Target: HTH-type transcriptional regulator YgaV, from Burkholderiales (the sequence may be one domain of it)

Target sequence: MSAKSVKQTETMQLDAELAAFCKAMGHPARLALLRFLSRHETCFFGDFSEIVPLSASTISQHLAVLEKAGLIRSSAERQRGCYCVDPKGLQRLRELMGRAIGPT

Starting design, an 80-residue minibinder: MSPIEEVERLFEALLEFFREIFGLTEEQERRAREIFRRFLRALREAGLEERAEEIFGANMPILVAAFGQGEERRRRRRSQ

Predicted starting complex, target first:
Amino acid sequence: MSAKSVKQTETMQLDAELAAFCKAMGHPARLALLRFLSRHETCFFGDFSEIVPLSASTISQHLAVLEKAGLIRSSAERQRGCYCVDPKGLQRLRELMGRAIGPT
Amino acid sequence: MSPIEEVERLFEALLEFFREIFGLTEEQERRAREIFRRFLRALREAGLEERAEEIFGANMPILVAAFGQGEERRRRRRSQ
């Protein structure tokens, strides 16, 4: 048996993870939301339409995409509409970039 | 707004996000911008401007990897 394809399989999974993050970030409105949330140390509760000129339903769809990708999270303690960046997701994204570009 | 202009805005927003979150060096930003310029030039030479957003999205992981490249100082590990 060839010397195991474990390394190849692991590389394919890492590429897929990075691609999924990039797909979620690949929209100007989602990047604007991410940059806004990243400047806050606590979860933001407020009107996102003041940040991007989009309808509430469109903003909700964008937030869902970011949350599904693990880049933001909602607060289980508060009512809906309270979001902040997800430190686990950001750390993972940094790890994926670091493997492609070297140690931090 | 043209597809090229849309992609340019997306690239700038992406670069700013990574700078804010991960602290890109000047060399990393310079290399990312150089790769992006070459990407746009290739699109124009191929006549693919109307598909710029689609093609940029498909190549975005390569560009993100480049955000961390572009410098030789990866923690000096060997002395000569």

Every structure and outcome here is computed: the verdicts on binding reflect how good the interface is predicted to be, and no experiment stands behind them.

### Variant 1: F18W

Q: Quick sanity check on F18W: gain, loss, or wash?

A: Loss, and a large one by prediction, so the starting design remains the current lead. Phe18 sits on the binder's first helix and rests against the target's Met25, Leu93 and Met97, all nonpolar. With Trp18 the model no longer settles on a reliable placement, so there are no new contacts to read. A likely reason is size: Trp is bulkier than Phe, and this spot may lack the room.

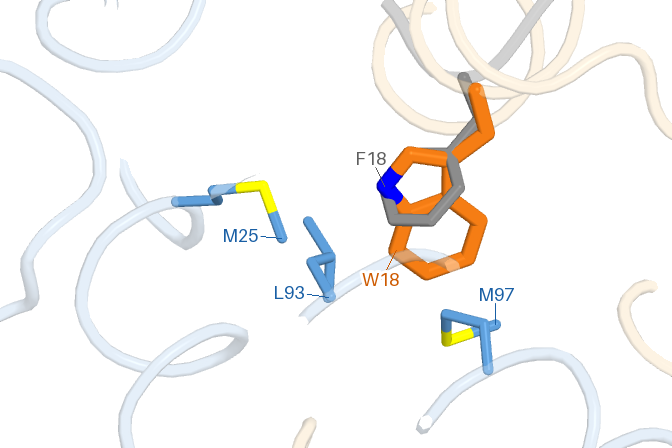
Close-up of F18W, with the old side chain in gray, the new one in orange and the target's Met25, Leu93 and Met97 in blue. These views use one predicted model apiece and draw its polar contacts as dashes; the discussion ignores those that don't recur across predictions.

### Variant 2: F17D

Q: Does F17D weaken binding?

A: Yes, it does, and by a wide margin in the predictions; the current lead is unchanged. Phe17, also on helix 1, lies against the target's Met25, Leu31, Leu34 and Arg35. The replacement leaves the binder without a trustworthy modelled position. Asp is small and charged, and it probably suits this mostly nonpolar patch poorly, even with Arg35 at its edge.

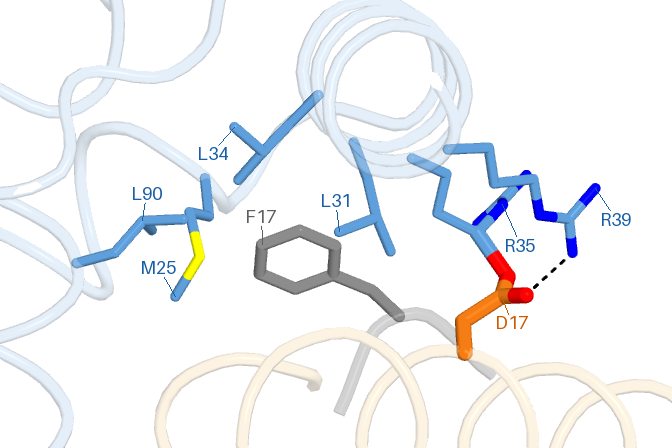
Close-up of F17D with the target's Met25, Leu31, Leu34, Arg35, Arg39 and Leu90.

### Variant 3: F18Y

Q: Does F18Y strengthen the binding of the binder to the target?

A: No, predicted binding gets much weaker, and the current lead stays. This is position 18 again, where Phe meets Met25, Leu93 and Met97 of the target. Tyr keeps the aromatic ring but adds a polar hydroxyl, and the model again fails to place the binder convincingly. The added polar group is probably unwelcome among these nonpolar side chains.

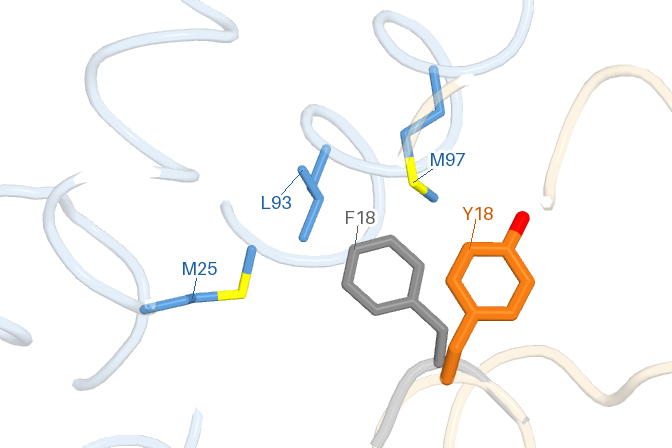
Close-up of F18Y with the target's Met25, Leu93 and Met97.

### Variant 4: A65M

Q: Does the A65M variant still hold onto the target as well as before?

A: Yes, just as well, according to the model, which is not enough to displace the current lead. Ala65 is on the binder's third helix and makes only slight contact with the target's Ala100 and Ile101. The longer Met65 rests against Leu18 of the target instead. One modest nonpolar contact seems to be traded for another.

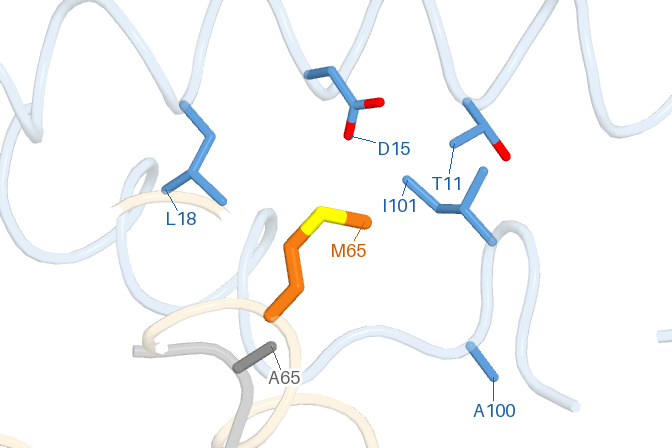
Close-up of A65M with the target's Thr11, Asp15, Leu18, Ala100 and Ile101.

### Variant 5: R51D

Q: Say whether R51D raises binding.

A: It doesn't; it is predicted to lower it, and the current lead stands. Arg51 sits in a loop of the binder and has no lasting contact with the target. Asp51 has none either. The replacement turns a positive charge into a negative one, but the contacts do not explain why that should cost anything.

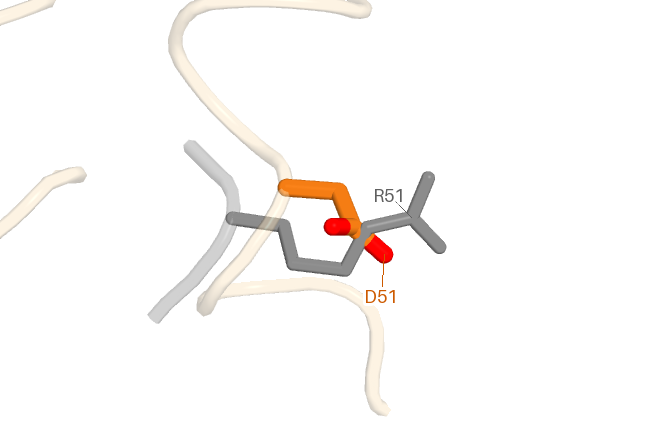
Close-up of R51D, with no target residue close enough to be drawn.

### Variant 6: Q69W

Q: Would ordering Q69W give me a better binder than I have now?

A: No, an equivalent binder, as far as the model can tell, so the current lead is kept. Gln69, on helix 3, lies against the target's Ile101, and Trp69 does the same. The larger aromatic side chain reaches no additional partner, which may be why its extra bulk brings no benefit.

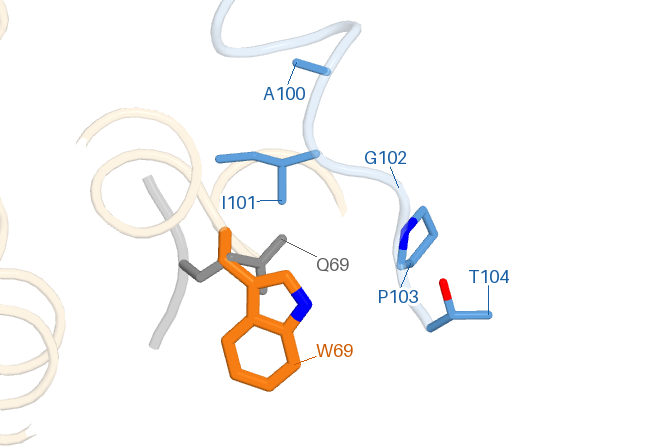
Close-up of Q69W with the target's Ala100, Ile101, Gly102, Pro103 and Thr104.

### Variant 7: L14M + F18Q

Q: Quick sanity check on L14M + F18Q: gain, loss, or wash?

A: Loss, again a large one in the predictions, and the current lead holds. Both positions are on helix 1: Leu14 touches the target's Leu31, while Phe18 touches Met25, Leu93 and Met97. With both replaced, no dependable placement emerges. Gln is polar and probably fits poorly beside those nonpolar residues, but the two replacements came together, so the loss cannot be assigned to either.

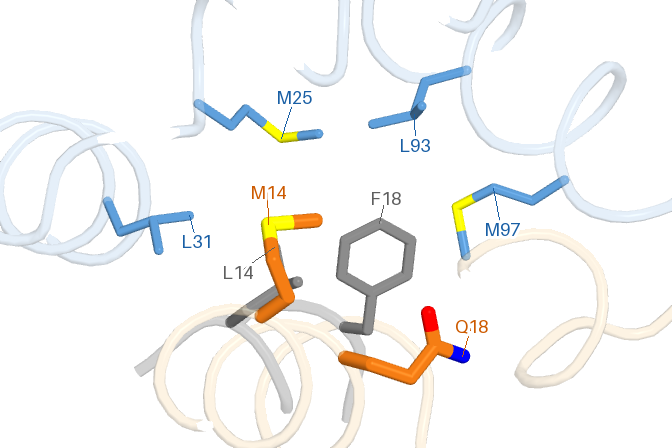
Close-up of F18Q and L14M with the target's Met25, Leu31, Leu93 and Met97.

### Variant 8: M60Y

Q: Does M60Y weaken binding?

A: Yes, it does, severely by prediction, and the current lead is not replaced. Met60 is on helix 3, where it contacts the target's Cys22, Met25 and Gly26. With Tyr60 the model loses its grip on where the binder sits. Tyr's bulkier ring may not fit where Met's slim, flexible chain does.

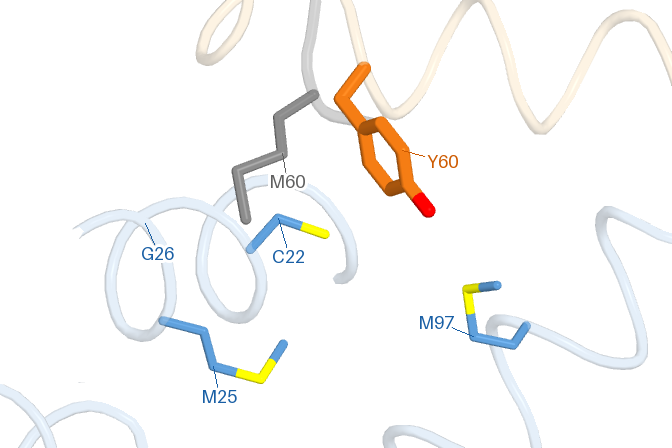
Close-up of M60Y with the target's Cys22, Met25, Gly26 and Met97.

### Variant 9: G57V

Q: Does G57V strengthen the binding of the binder to the target?

A: Yes, it is predicted to strengthen binding, and this variant becomes the current lead. Gly57, on helix 3, has no side chain to offer and makes no lasting contact with the target. Val57 rests against the target's Gly26. The small nonpolar contact it adds is a plausible source of the gain.

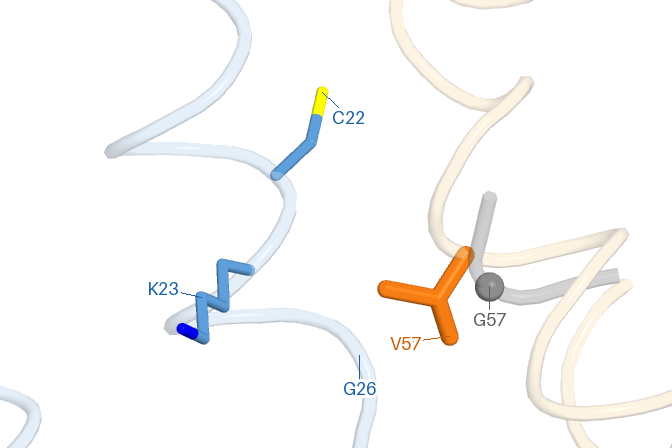
Close-up of G57V with the target's Cys22, Lys23 and Gly26.

### Variant 10: L14E + F17I

Q: Does the L14E + F17I variant still hold onto the target as well as before?

A: No, it is expected to hold on far less well, so the G57V design stays the current lead. In that lead, Leu14 meets the target's Leu31, and Phe17 meets Met25, Leu31, Leu34 and Arg35. The pair of replacements leaves no reliable pose. Glu14 would bring a charge to nonpolar Leu31, a likely problem, but Ile17 may contribute too, and nothing here separates them.

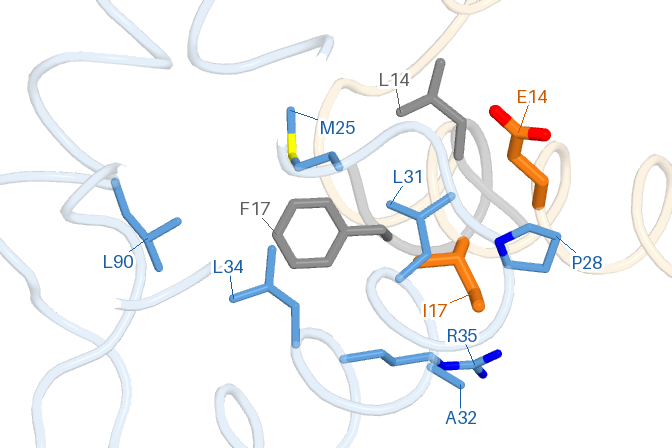
Close-up of F17I and L14E with the target's Met25, Pro28, Leu31, Ala32, Leu34, Arg35 and Leu90.

### Variant 11: E20K

Q: Say whether E20K raises binding.

A: It doesn't; it lowers it in the model, and the current lead remains. Glu20, on helix 1, forms salt bridges with the target's Arg35 and Arg39. Lys20 rests against Ser38 instead, and neighbouring Ile21 of the binder loses its own contact with Ser38. The likely reason is charge: Lys is positive, like the two arginines it faces.

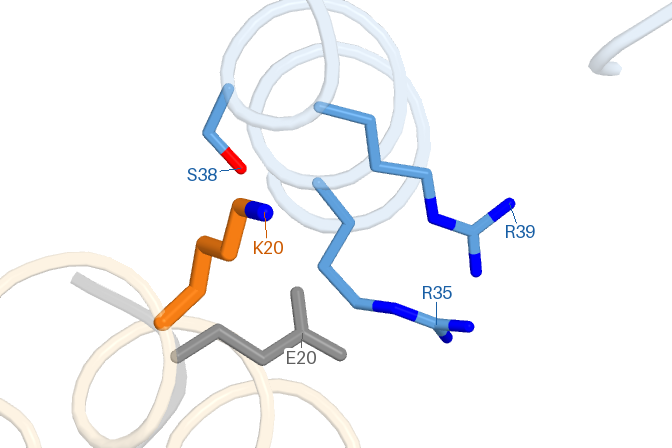
Close-up of E20K with the target's Arg35, Ser38 and Arg39.

### Variant 12: L10I + E20L

Q: Would ordering L10I + E20L give me a better binder than I have now?

A: No, a worse binder, by prediction, and the current lead stays put. Leu10, near the start of helix 1, touches the target's Gly26, His27 and Pro28; Ile10 keeps only Pro28. Leu20 lies against Ser38 and Arg39 but cannot form Glu20's salt bridges with Arg35 and Arg39. That lost charge pairing probably hurts, though the share owed to each replacement is unknown.

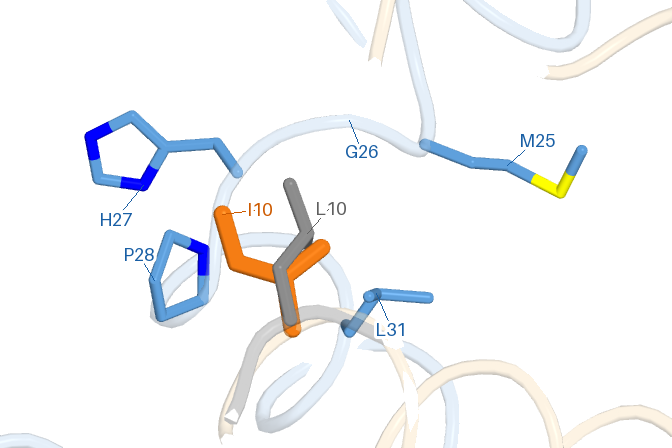
Close-up of L10I with the target's Met25, Gly26, His27, Pro28 and Leu31.

### Variant 13: F18L + I21V

Q: Quick sanity check on F18L + I21V: gain, loss, or wash?

A: Wash, in the model's view, so the current lead is retained. Leu18 keeps contact with the target's Met97 but gives up Met25 and Leu93. Val21 no longer rests against Ser38, though its backbone hydrogen-bonds to Arg94. Leu is still nonpolar and no bulkier than Phe, which may be why position 18 tolerates it here, but one replacement could also be masking the effect of the other.

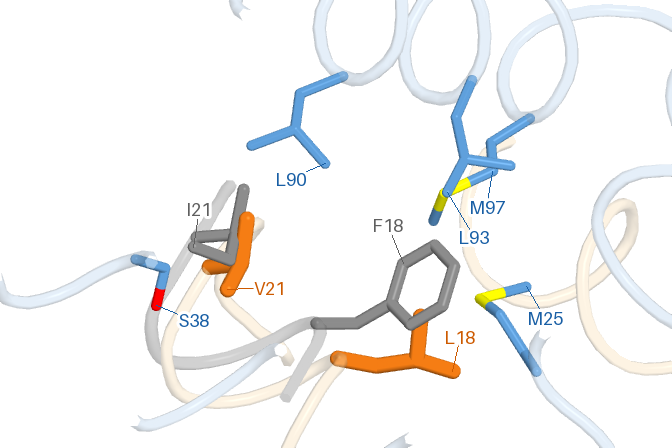
Close-up of F18L and I21V with the target's Met25, Ser38, Leu90, Leu93 and Met97.

### Variant 14: E20W

Q: Does E20W weaken binding?

A: Yes, it is predicted to, and the current lead is unchanged. Trp20 is far from idle: its side chain hydrogen-bonds to Ser38, including that residue's backbone, and lies against Ser38 and Arg39. What it lacks is Glu20's negative charge, and with it the salt bridges to Arg35 and Arg39. The new contacts apparently do not make up for that.

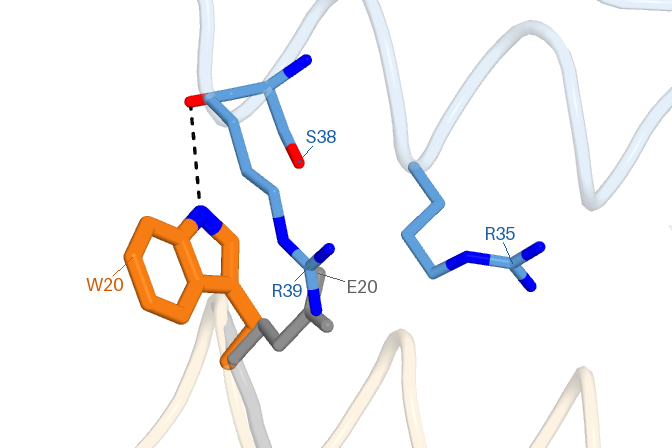
Close-up of E20W with the target's Arg35, Ser38 and Arg39.

### Variant 15: E12R + I62R

Q: Does E12R + I62R strengthen the binding of the binder to the target?

A: Yes, predicted binding gets stronger, and this variant, which also carries G57V, is the new current lead. Position 12 is on helix 1 and position 62 on helix 3. Neither original side chain has a lasting contact with the target, and neither Arg gains one. The contacts therefore leave the improvement unexplained, and it belongs to the pair, not to either replacement alone.

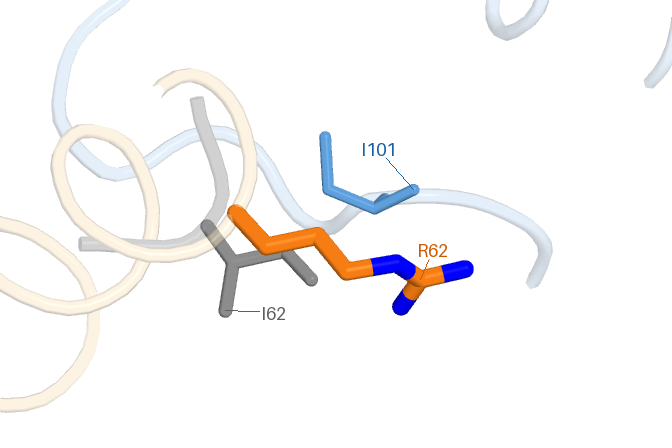
Close-up of I62R with the target's Ile101.

### Variant 16: E20V

Q: Does the E20V variant still hold onto the target as well as before?

A: No, it holds on much less well in the predictions, so the current lead is kept. In this lead, Glu20 forms a salt bridge with the target's Arg39. Val20 only grazes Ser38, and the binder's Phe17 loses its contact with Arg35. As with the other replacements here, the missing negative charge is the likeliest cause.

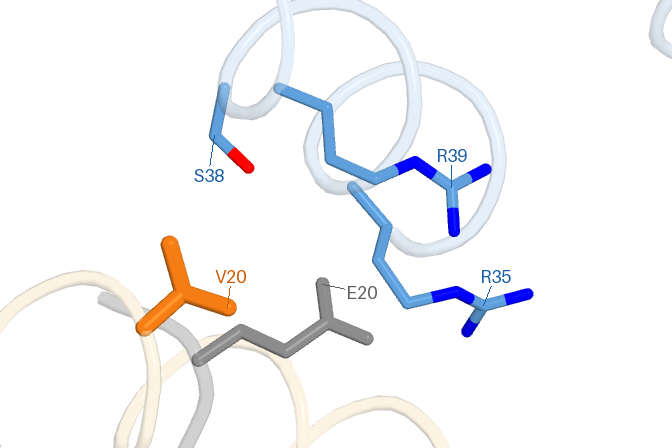
Close-up of E20V with the target's Arg35, Ser38 and Arg39.

### Variant 17: I21V

Q: Say whether I21V raises binding.

A: It does, by prediction, and the variant becomes the current lead. Ile21, on helix 1, rests against the target's Ser38. The slightly smaller Val21 makes only light contact with Ser38, Leu90 and Arg94. Those contacts do not clearly account for the gain. The same replacement came out neutral alongside F18L, so its benefit may depend on what surrounds it.

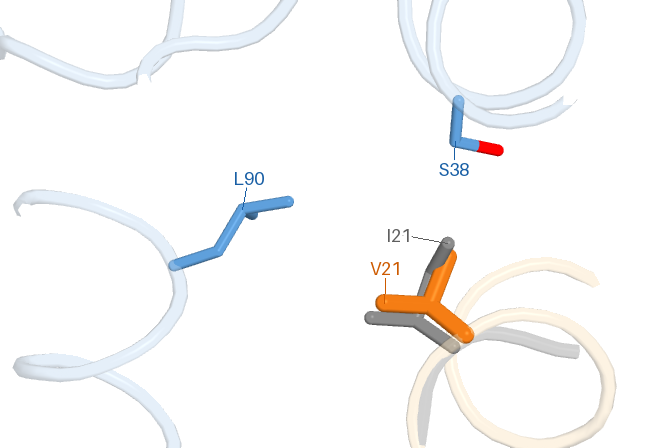
Close-up of I21V with the target's Ser38 and Leu90.

### The overall best

The last variant is the best overall, carrying G57V, E12R, I62R and I21V, and it is predicted to be far better than the starting design.

Final design: MSPIEEVERLFRALLEFFREVFGLTEEQERRAREIFRRFLRALREAGLEERAEEIFVANMPRLVAAFGQGEERRRRRRSQ

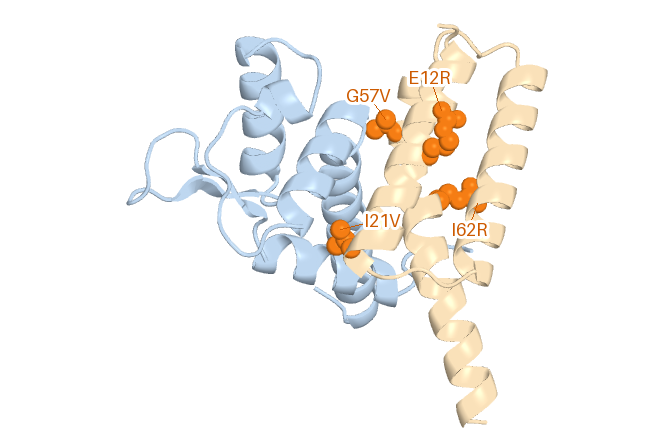
The whole final complex, with the target in pale blue, the binder in pale orange and the side chains that differ from the start as orange spheres.

### What this target wants from a binder

The predictions favor a nonpolar face on helix 1. Phe17 covers Met25, Leu31, Leu34 and Arg35 of the target, and Asp there fares very badly. Phe18 covers Met25, Leu93 and Met97: Trp and Tyr each fail alone, and Gln fails alongside L14M, whereas Leu is tolerated alongside I21V. Leu14 and Leu10 also look worth keeping, though their replacements were only tried in pairs.

Next to that face, position 20 calls for a negative charge to meet Arg35 and Arg39. Lys, Trp and Val each lose ground there, and so does Leu when paired with L10I.

On helix 3, Met60 suits the pocket formed by Cys22, Met25 and Gly26, and Tyr is best avoided. A small nonpolar side chain at position 57, against Gly26, is favored over Gly. Positions 65 and 69 seem forgiving, since a larger side chain at either changes little.

Residues away from the contacts can still matter: the Arg pair at 12 and 62 helps and Asp at 51 hurts, for reasons the contacts do not show. Val at 21 is favored in the final design, with some doubt about how far that carries over to others.